The target was a DUF4258 domain-containing protein from the DPANN group, possibly a single domain of it.

Target sequence: MKIINIEMHAFFRMIERGQRYGLDYIETKERAFNTVRSGRFAARKHLSKKHKTYCSYFSDNLSFFVVCLERDDKILIKTVIIEEGKE

Starting nanobody, numbered sequentially along the chain: QVQLVESGGGPVEAGGSLRLSCAASGRISSSSVMAWFRQAPGKEREFLSVLRWSDGSTSIADSVKGRFTMSRDPAKITVYLQMNGLKPEDTAVYYCAAFRLSGSDSGVVSNVRVDWGQGTQVTVSS

Here is the predicted structure of the unmutated complex.
């Protein structure tokens, strides 16, 4: 099982973007981690070949997109994007 | 663990300006994120801005973008919130926060520790 780390830029974005939808940082982090572990792969054309993006949809009509850099033993969250609606 | 003291609040006329300060006692690590929030009576706490301590980069909430700016003085271990064009709806208690990211021994889940200041009252009269 790979270790999930949060890059400081991603933590910064989690605070900023989560607060816009009334999510505190704990809830935003829990959703981002759940997305990395259980979300589906999202093919976004603007992403680097080195990065993977995972997506989850939550019952409050929010989608999380979590951009990661995967290594053999680690997953590094590079940023979190939160949008209203599915897809 | 980090003590934060806000200052610079007070009464101000609409259209006026204030500069809030938040002095930290103790060390601020390069992984720390400093933030400003506010809370008006009967409302939920509202995010205003964050600053990454390592390089001083900032992000400002859309609701106050163009009027509020955040900055730091690393020598004094202090962050500032410059508030211009103040409106009666800016009346609130303003809080400084320090978010410190730390990991567990396994590194599986990062802990976030938050230290809050006591707040400083800003009252904007029309």
């Amino acid at each position: 099982m790979k270790i999930i780390n949060i890059e400081m830029h991603a933590f910064f974005r989690m605070i900023e973007r989560g607060q816009r939808y009334g999510l505190d940082y704990i809830e935003t982090k829990e959703r981002a981690f759940n997305t990395v572990r259980s979300g589906r792969f999202a093919a976004r054309k603007h992403l680097s070949k080195k990065h993977k993006t995972y997506c989850s949809y939550f019952s409050d009509n929010l989608s999380f997109f979590v951009v990661c850099l995967e290594r053999d033993d680690k997953i590094l969250i590079k940023t979190v994007i939160i949008e209203e609606g599915k897809e | 663990q980090v003590q934060l003291v806000e200052s610079g609040g007070g009464p101000v006329e609409a259209g006026g300006s204030l500069r809030l300060s938040c002095a930290a006692s103790g060390r601020i690590s390069s992984s720390s994120v400093m933030a400003w929030f506010r809370q008006a009576p009967g409302k939920e706490r509202e995010f205003l801005s964050v600053l990454r301590w390592s390089d001083g980069s900032t992000s400002i909430a859309d609701s106050v973008k163009g009027r509020f700016t955040m900055s730091r003085d690393p020598a004094k271990i202090t962050v500032y919130l410059q508030m211009n064009g103040l409106k009666p709806e800016d009346t609130a208690v303003y809080y400084c926060a320090a978010f410190r990211l730390s990991g567990s021994d396994s590194g599986v889940v990062s802990n976030v520790r938050v230290d809050w200041g006591q707040g400083t009252q800003v009252t904007v009269s029309s």

All structures and binding effects described here came from computation rather than measurement.

## Step 1: G107N and S110D

Changing the binder's CDR3 with G107N and S110D was predicted to diminish binding. G107 had only grazed the target's I3, while S110 had made a backbone hydrogen bond to the target's K29. The variant could not be placed reliably on the target, leaving the cause unclear, and the starting design remained the incumbent.

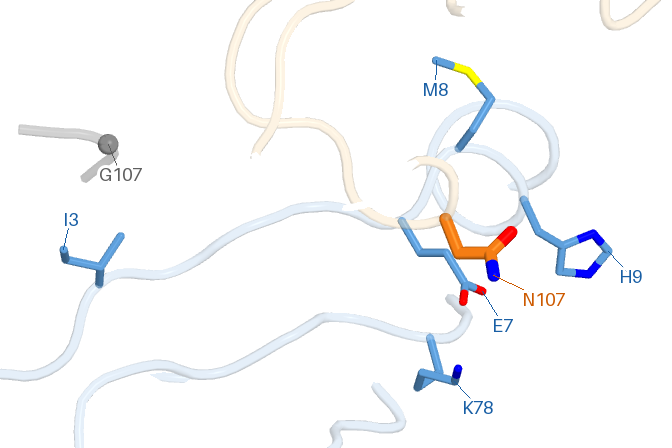
G107N, overlaid on the earlier pose near target I3, E7, M8, H9 and K78, with the old side chain gray, the new one orange and target residues blue. These views use one predicted model apiece and draw its polar contacts as dashes; the text counts only contacts that most of the models share.

## Step 2: V33K and L101M

V33K in CDR1 and L101M in CDR3 gave a poorer predicted binder. V33 had rested against the target's F11, and L101 against its M8. No dependable complex emerged, but putting a charged lysine beside a hydrophobic helix face may have been costly.

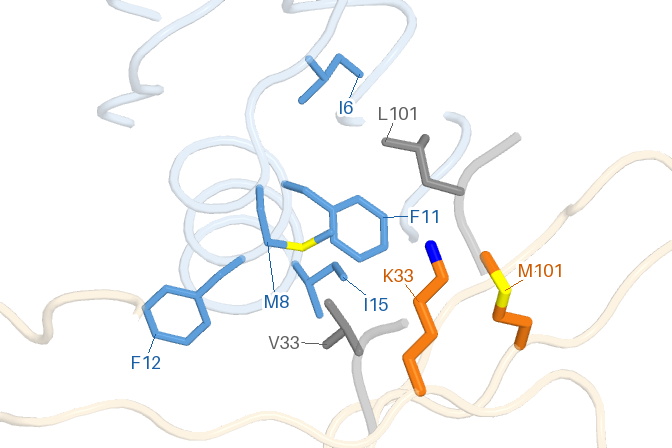
V33K and L101M with target I6, M8, F11, F12 and I15.

## Step 3: S31D and S59V

The pair S31D and S59V was also predicted to diminish binding. In CDR1, S31 had brushed the target's M8; in CDR2, S59 had hydrogen-bonded to the target's E16. Valine has no hydroxyl to offer that glutamate, a possible explanation, although the variant's placement was too uncertain to confirm it.

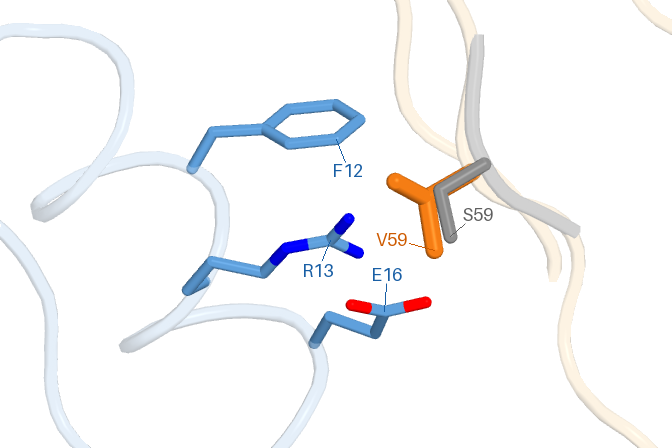
S59V, overlaid on the earlier pose near target F12, R13 and E16.

## Step 4: R52F and L101F

With R52F in CDR2 and L101F in CDR3, the nanobody became a far better predicted binder. Both old residues had leaned on the target's M8. F52 now covered target M8, H9 and F12, while F101 lay against M8, F11 and F12. Broad, nonpolar rings probably suited this aromatic-rich helix face, though neither change was tested alone.

The binder also settled differently. Its F47 exchanged packing against target Q19 for a backbone hydrogen bond, and its D62 gained a backbone hydrogen bond to target E16, bringing negative charges close together. Binder V33 left target F11, and S59 lost its bond to E16. This design became the incumbent.

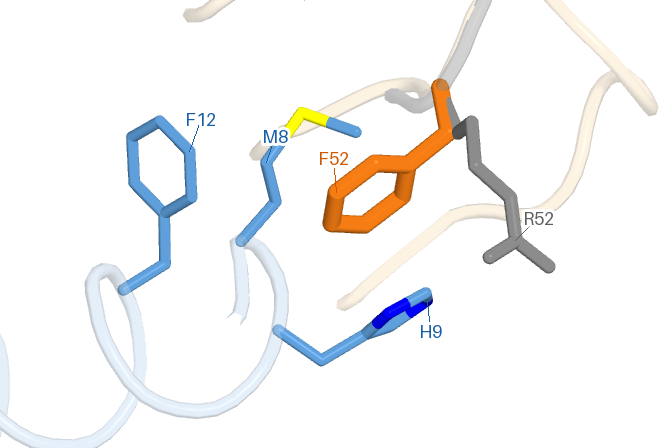
R52F with target M8, H9 and F12, the old binder overlaid on the new pose.

## Step 5: V108N and V109I

V108N and V109I, neighbors in CDR3, were predicted to diminish binding. V108 had sat against the target's N5, whereas N108 only skimmed its K29. Position 109 went from grazing target I4 to packing against Y25. The binder moved, and the new contact apparently did not repay the rearrangement.

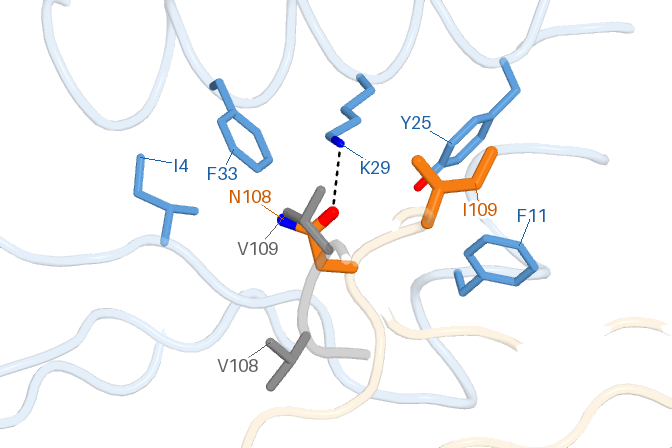
V108N and V109I with target I4, F11, Y25, K29 and F33.

## Step 6: F101L and G107Y

Combining F101L with G107Y produced a far poorer predicted binder. F101 had spanned the target's M8, F11 and F12, and G107 had lightly met its I6. With no credible arrangement for the variant, either the missing ring or the bulky tyrosine could have been responsible.

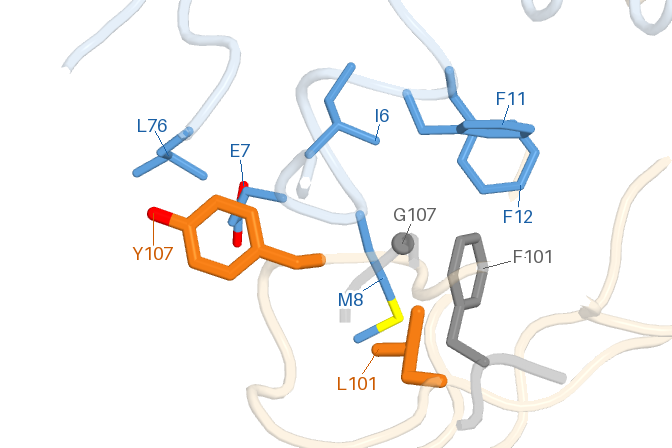
F101L and G107Y, overlaid on the earlier pose near target I6, E7, M8, F11, F12 and L76.

## Step 7: F101L and V108T

F101L with V108T was predicted to diminish binding sharply, and again the complex could not be modelled with confidence. Threonine is about the size of the valine that had touched the target's N5, so suspicion fell more on the ring removed from the target's hydrophobic patch.

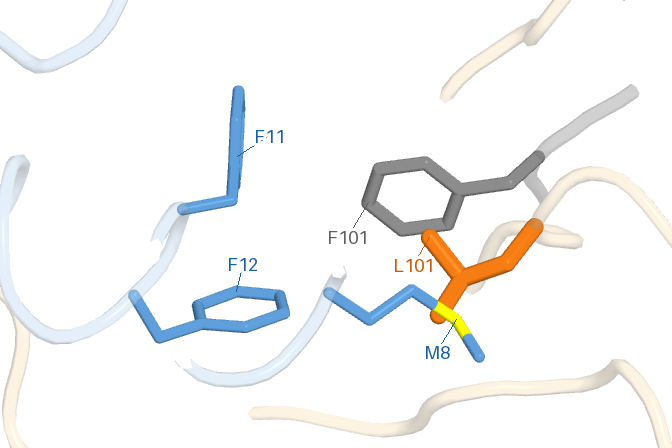
F101L, overlaid on the earlier pose near target M8, F11 and F12.

## Step 8: S57F and F101L

A far poorer predicted binder also came from S57F and F101L. S57, in CDR2, had made only glancing contact with the target's H9, and the variant had no reliable placement. F101L had now fared badly with three different partners, suggesting that leucine could not replace the ring in this design.

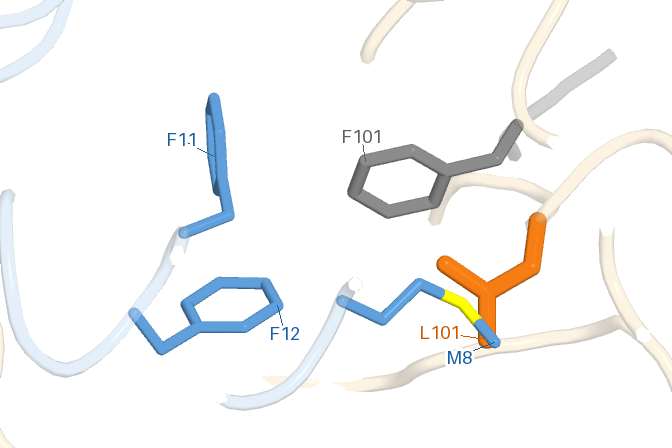
F101L, overlaid on the earlier pose beside target M8, F11 and F12.

## Step 9: G107N and V108T

G107N and V108T left predicted binding about the same. Where G107 had grazed the target's I6, N107 formed a backbone-to-backbone hydrogen bond with its M8. T108 kept the contact with target N5 and added L76, and binder D105 gained a salt bridge to target R71. These additions brought no clear benefit, so the incumbent stayed. The tolerance of V108T here further implicated F101L in step 7.

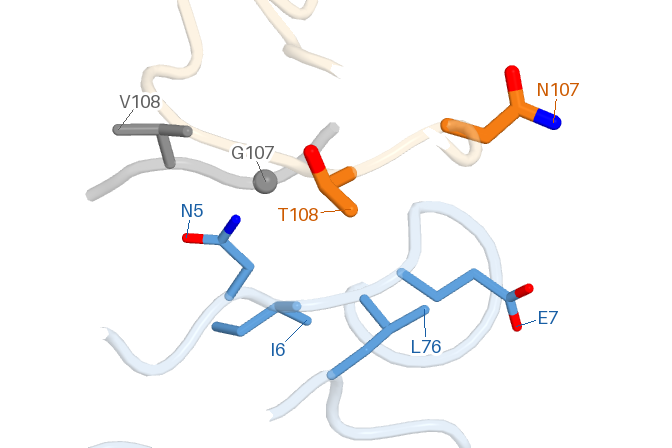
G107N and V108T with target N5, I6, E7 and L76.

## Step 10: F101V and D105Y

The CDR3 changes F101V and D105Y were predicted to diminish binding. F101's packing against target M8, F11 and F12 disappeared, as did D105's salt bridge to target K74, and neither replacement made a lasting contact. Binder V112 reached target M8, but F52 lost target F12. Both hydrophobic coverage and charge pairing had gone, and either could have mattered.

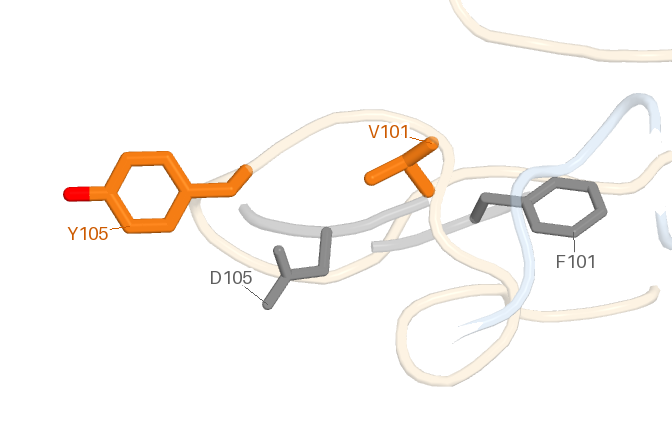
F101V and D105Y, with no target residue close enough to be drawn.

## Step 11: F52L and S57T

F52L and S57T in CDR2 made a poorer predicted binder. L52 still reached the target's M8, H9 and F12, and T57 lay against F12 where serine had brushed H9. However, the binder repositioned: V33 gained target F11 and I15, and F37 gained Q19, while F47 lost its contacts with I15 and E16 and its bond to Q19. Leucine may have touched the same residues without supporting the same fit.

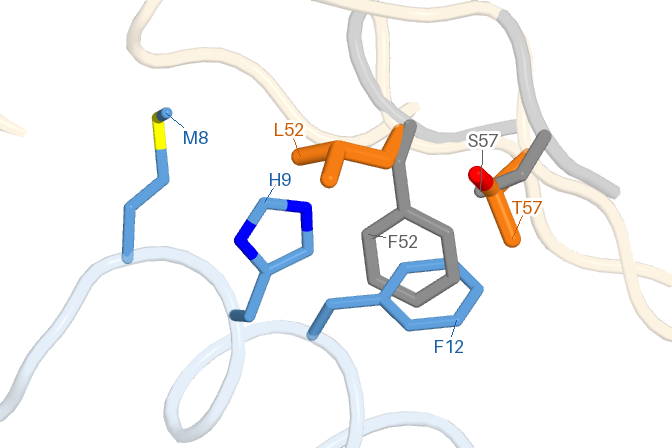
F52L and S57T with target M8, H9 and F12.

## Step 12: F52L and G107S

Pairing F52L with G107S was predicted to diminish binding greatly. L52 retained the target's M8 and F12 but not H9, and S107 made a backbone hydrogen bond to target N5. The binder moved again, gaining some packing elsewhere, but V33 lost target F12 and F47 lost its bond to target Q19. That bond vanished in both L52 variants, hinting that the ring at 52 helped set the binder's orientation.

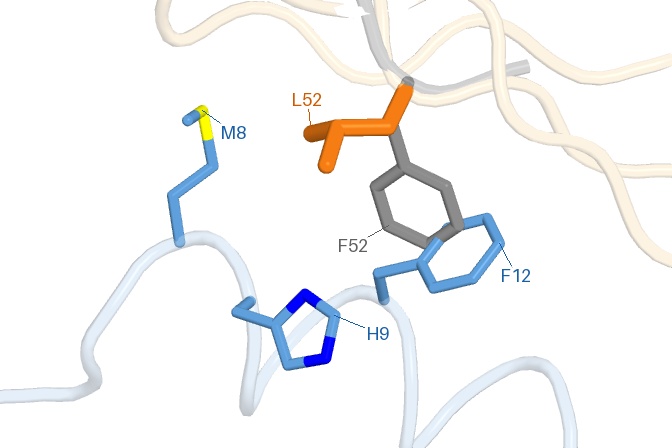
F52L with target M8, H9 and F12.

## Step 13: G107N and S110D

Applied to the current incumbent, G107N and S110D were predicted to boost binding. S110 had no persistent contact in this design, whereas D110 formed a salt bridge with the target's K29 and rested against its F33. N107 did not engage the target consistently, and binder F47 lost its packing against target E16.

The new charge pair was the likeliest explanation, though S110D was never tested alone. The same changes had fared poorly in step 1, so their value apparently depended on the fit established by F52 and F101. The variant became the incumbent.

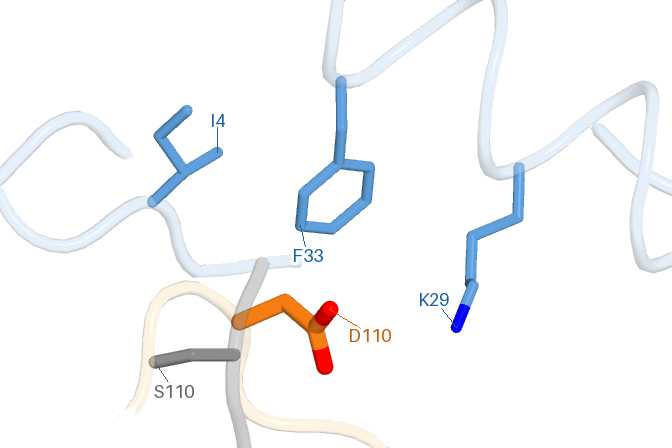
S110D with target I4, K29 and F33.

## Step 14: M34L and S106Y

M34L in CDR1 and S106Y in CDR3 yielded a poorer predicted binder. Position 34 made no stable contact before or after, and position 106 traded a light touch on the target's I3 for one on M8. As the binder shifted, N107 and V108 gained contacts with target M8 and N5, but F37 and F99 both lost target Y25. Uncovering that tyrosine may have outweighed the gains.

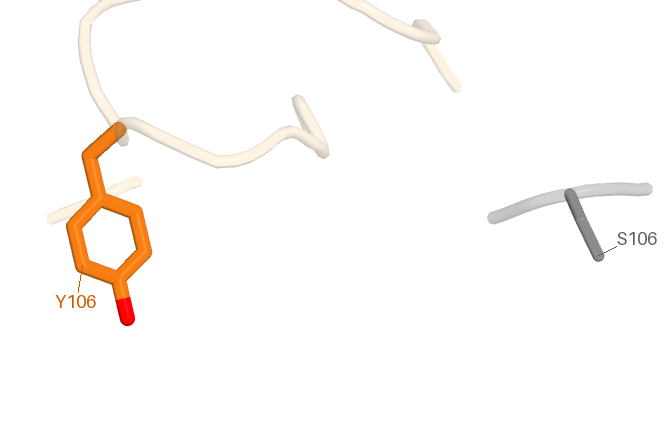
S106Y, with no target residue near enough to be drawn.

## Step 15: F101L and V112F

F101L together with V112F was predicted to diminish binding severely. Both original CDR3 residues had contacted the target's F11, and the variant could not be positioned with confidence. A ring at 112 did not make up for removing the one at 101, though its own effect remained unknown.

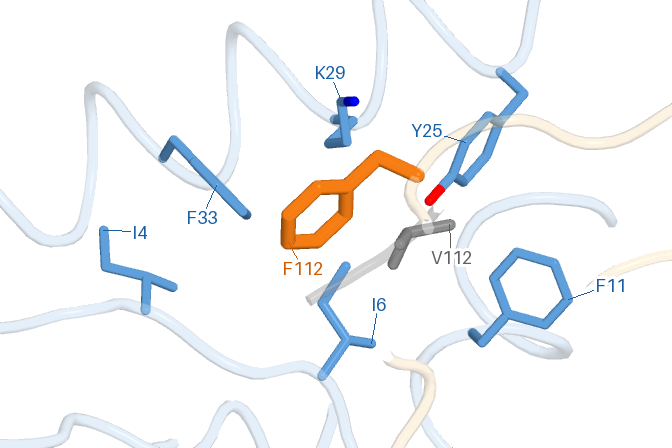
V112F with target I4, I6, F11, Y25, K29 and F33.

## Step 16: D105G and V108I

The variant carrying D105G and V108I was a poorer predicted binder. D105 had by now only skimmed the target's I3, and glycine held no contact. I108 reached the target's N5, which V108 no longer did. Yet the binder moved, pulling F37 from target Y25 and F47 from target F12, losses that plausibly cost more than the peripheral contact supplied.

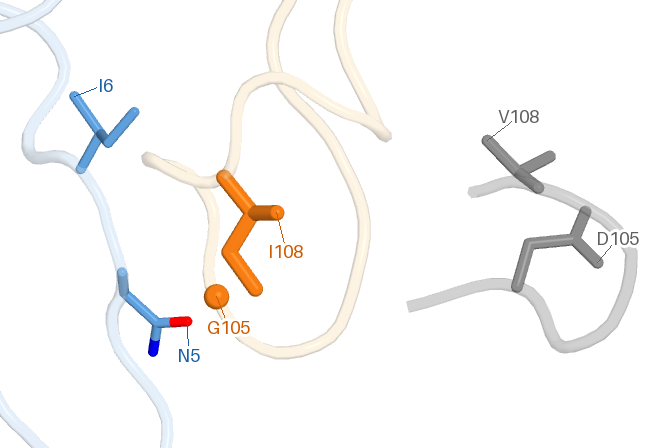
D105G and V108I with target N5 and I6.

## Step 17: F99W and D105Y

F99W and D105Y in CDR3 were predicted to diminish binding substantially. Like F99, W99 touched the target's F11 and F12, but it reached I15 instead of Y25. Y105 lay against target M8, where aspartate had grazed I3. Binder F37 and W116 also lost Y25, so the larger side chains may have levered the nanobody away from that tyrosine.

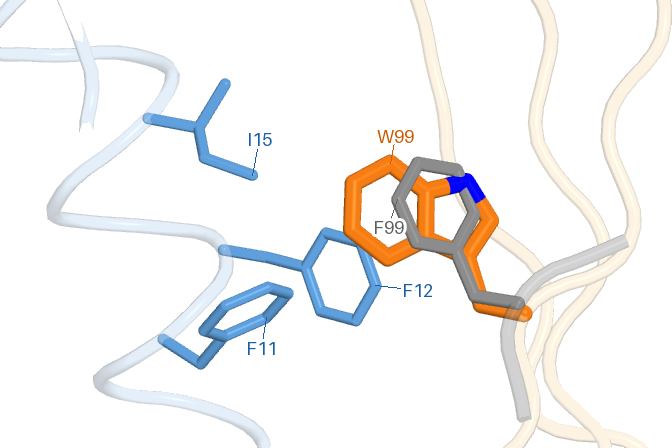
F99W with target F11, F12 and I15.

## What the predictions favored

The best design came from step 13 and carried R52F, L101F, G107N and S110D. It was a far better predicted binder than the start, with a moderately confident modelled interface.

Final sequence: QVQLVESGGGPVEAGGSLRLSCAASGRISSSSVMAWFRQAPGKEREFLSVLFWSDGSTSIADSVKGRFTMSRDPAKITVYLQMNGLKPEDTAVYYCAAFRFSGSDSNVVDNVRVDWGQGTQVTVSS

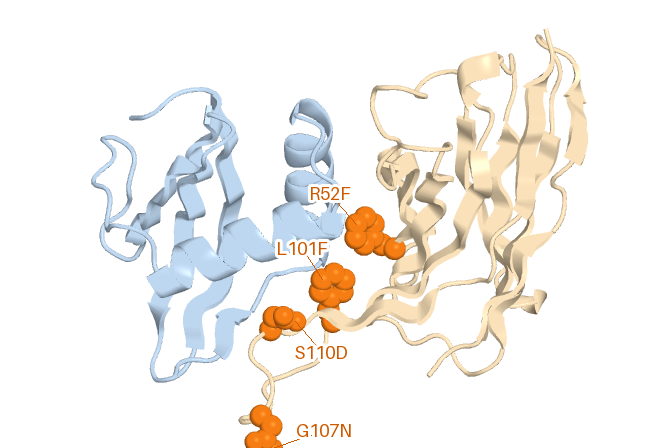
The final complex, with the target pale blue, the binder pale orange and side chains that differ from the start as orange spheres.

Above all, the predictions favored hydrophobic coverage of the target's helical M8, F11 and F12. Phenylalanines at binder positions 52, 99 and 101 supplied it, supported by F47 and the compact valines at 33, 50 and 112. Binder F37, F99 and W116 covered the target's Y25. At the edge, the predictions favored an acidic side chain at binder 110, paired with target K29, once the aromatic core was in place.

They disfavored variants with smaller aliphatic residues at binder 52 or 101, those with lysine at 33 or tryptophan at 99, and those that drew the binder off target Y25, although every such change came with a partner. Extra contacts from binder positions 105 to 109 brought no clear predicted gain, and were no substitute for keeping the central rings seated.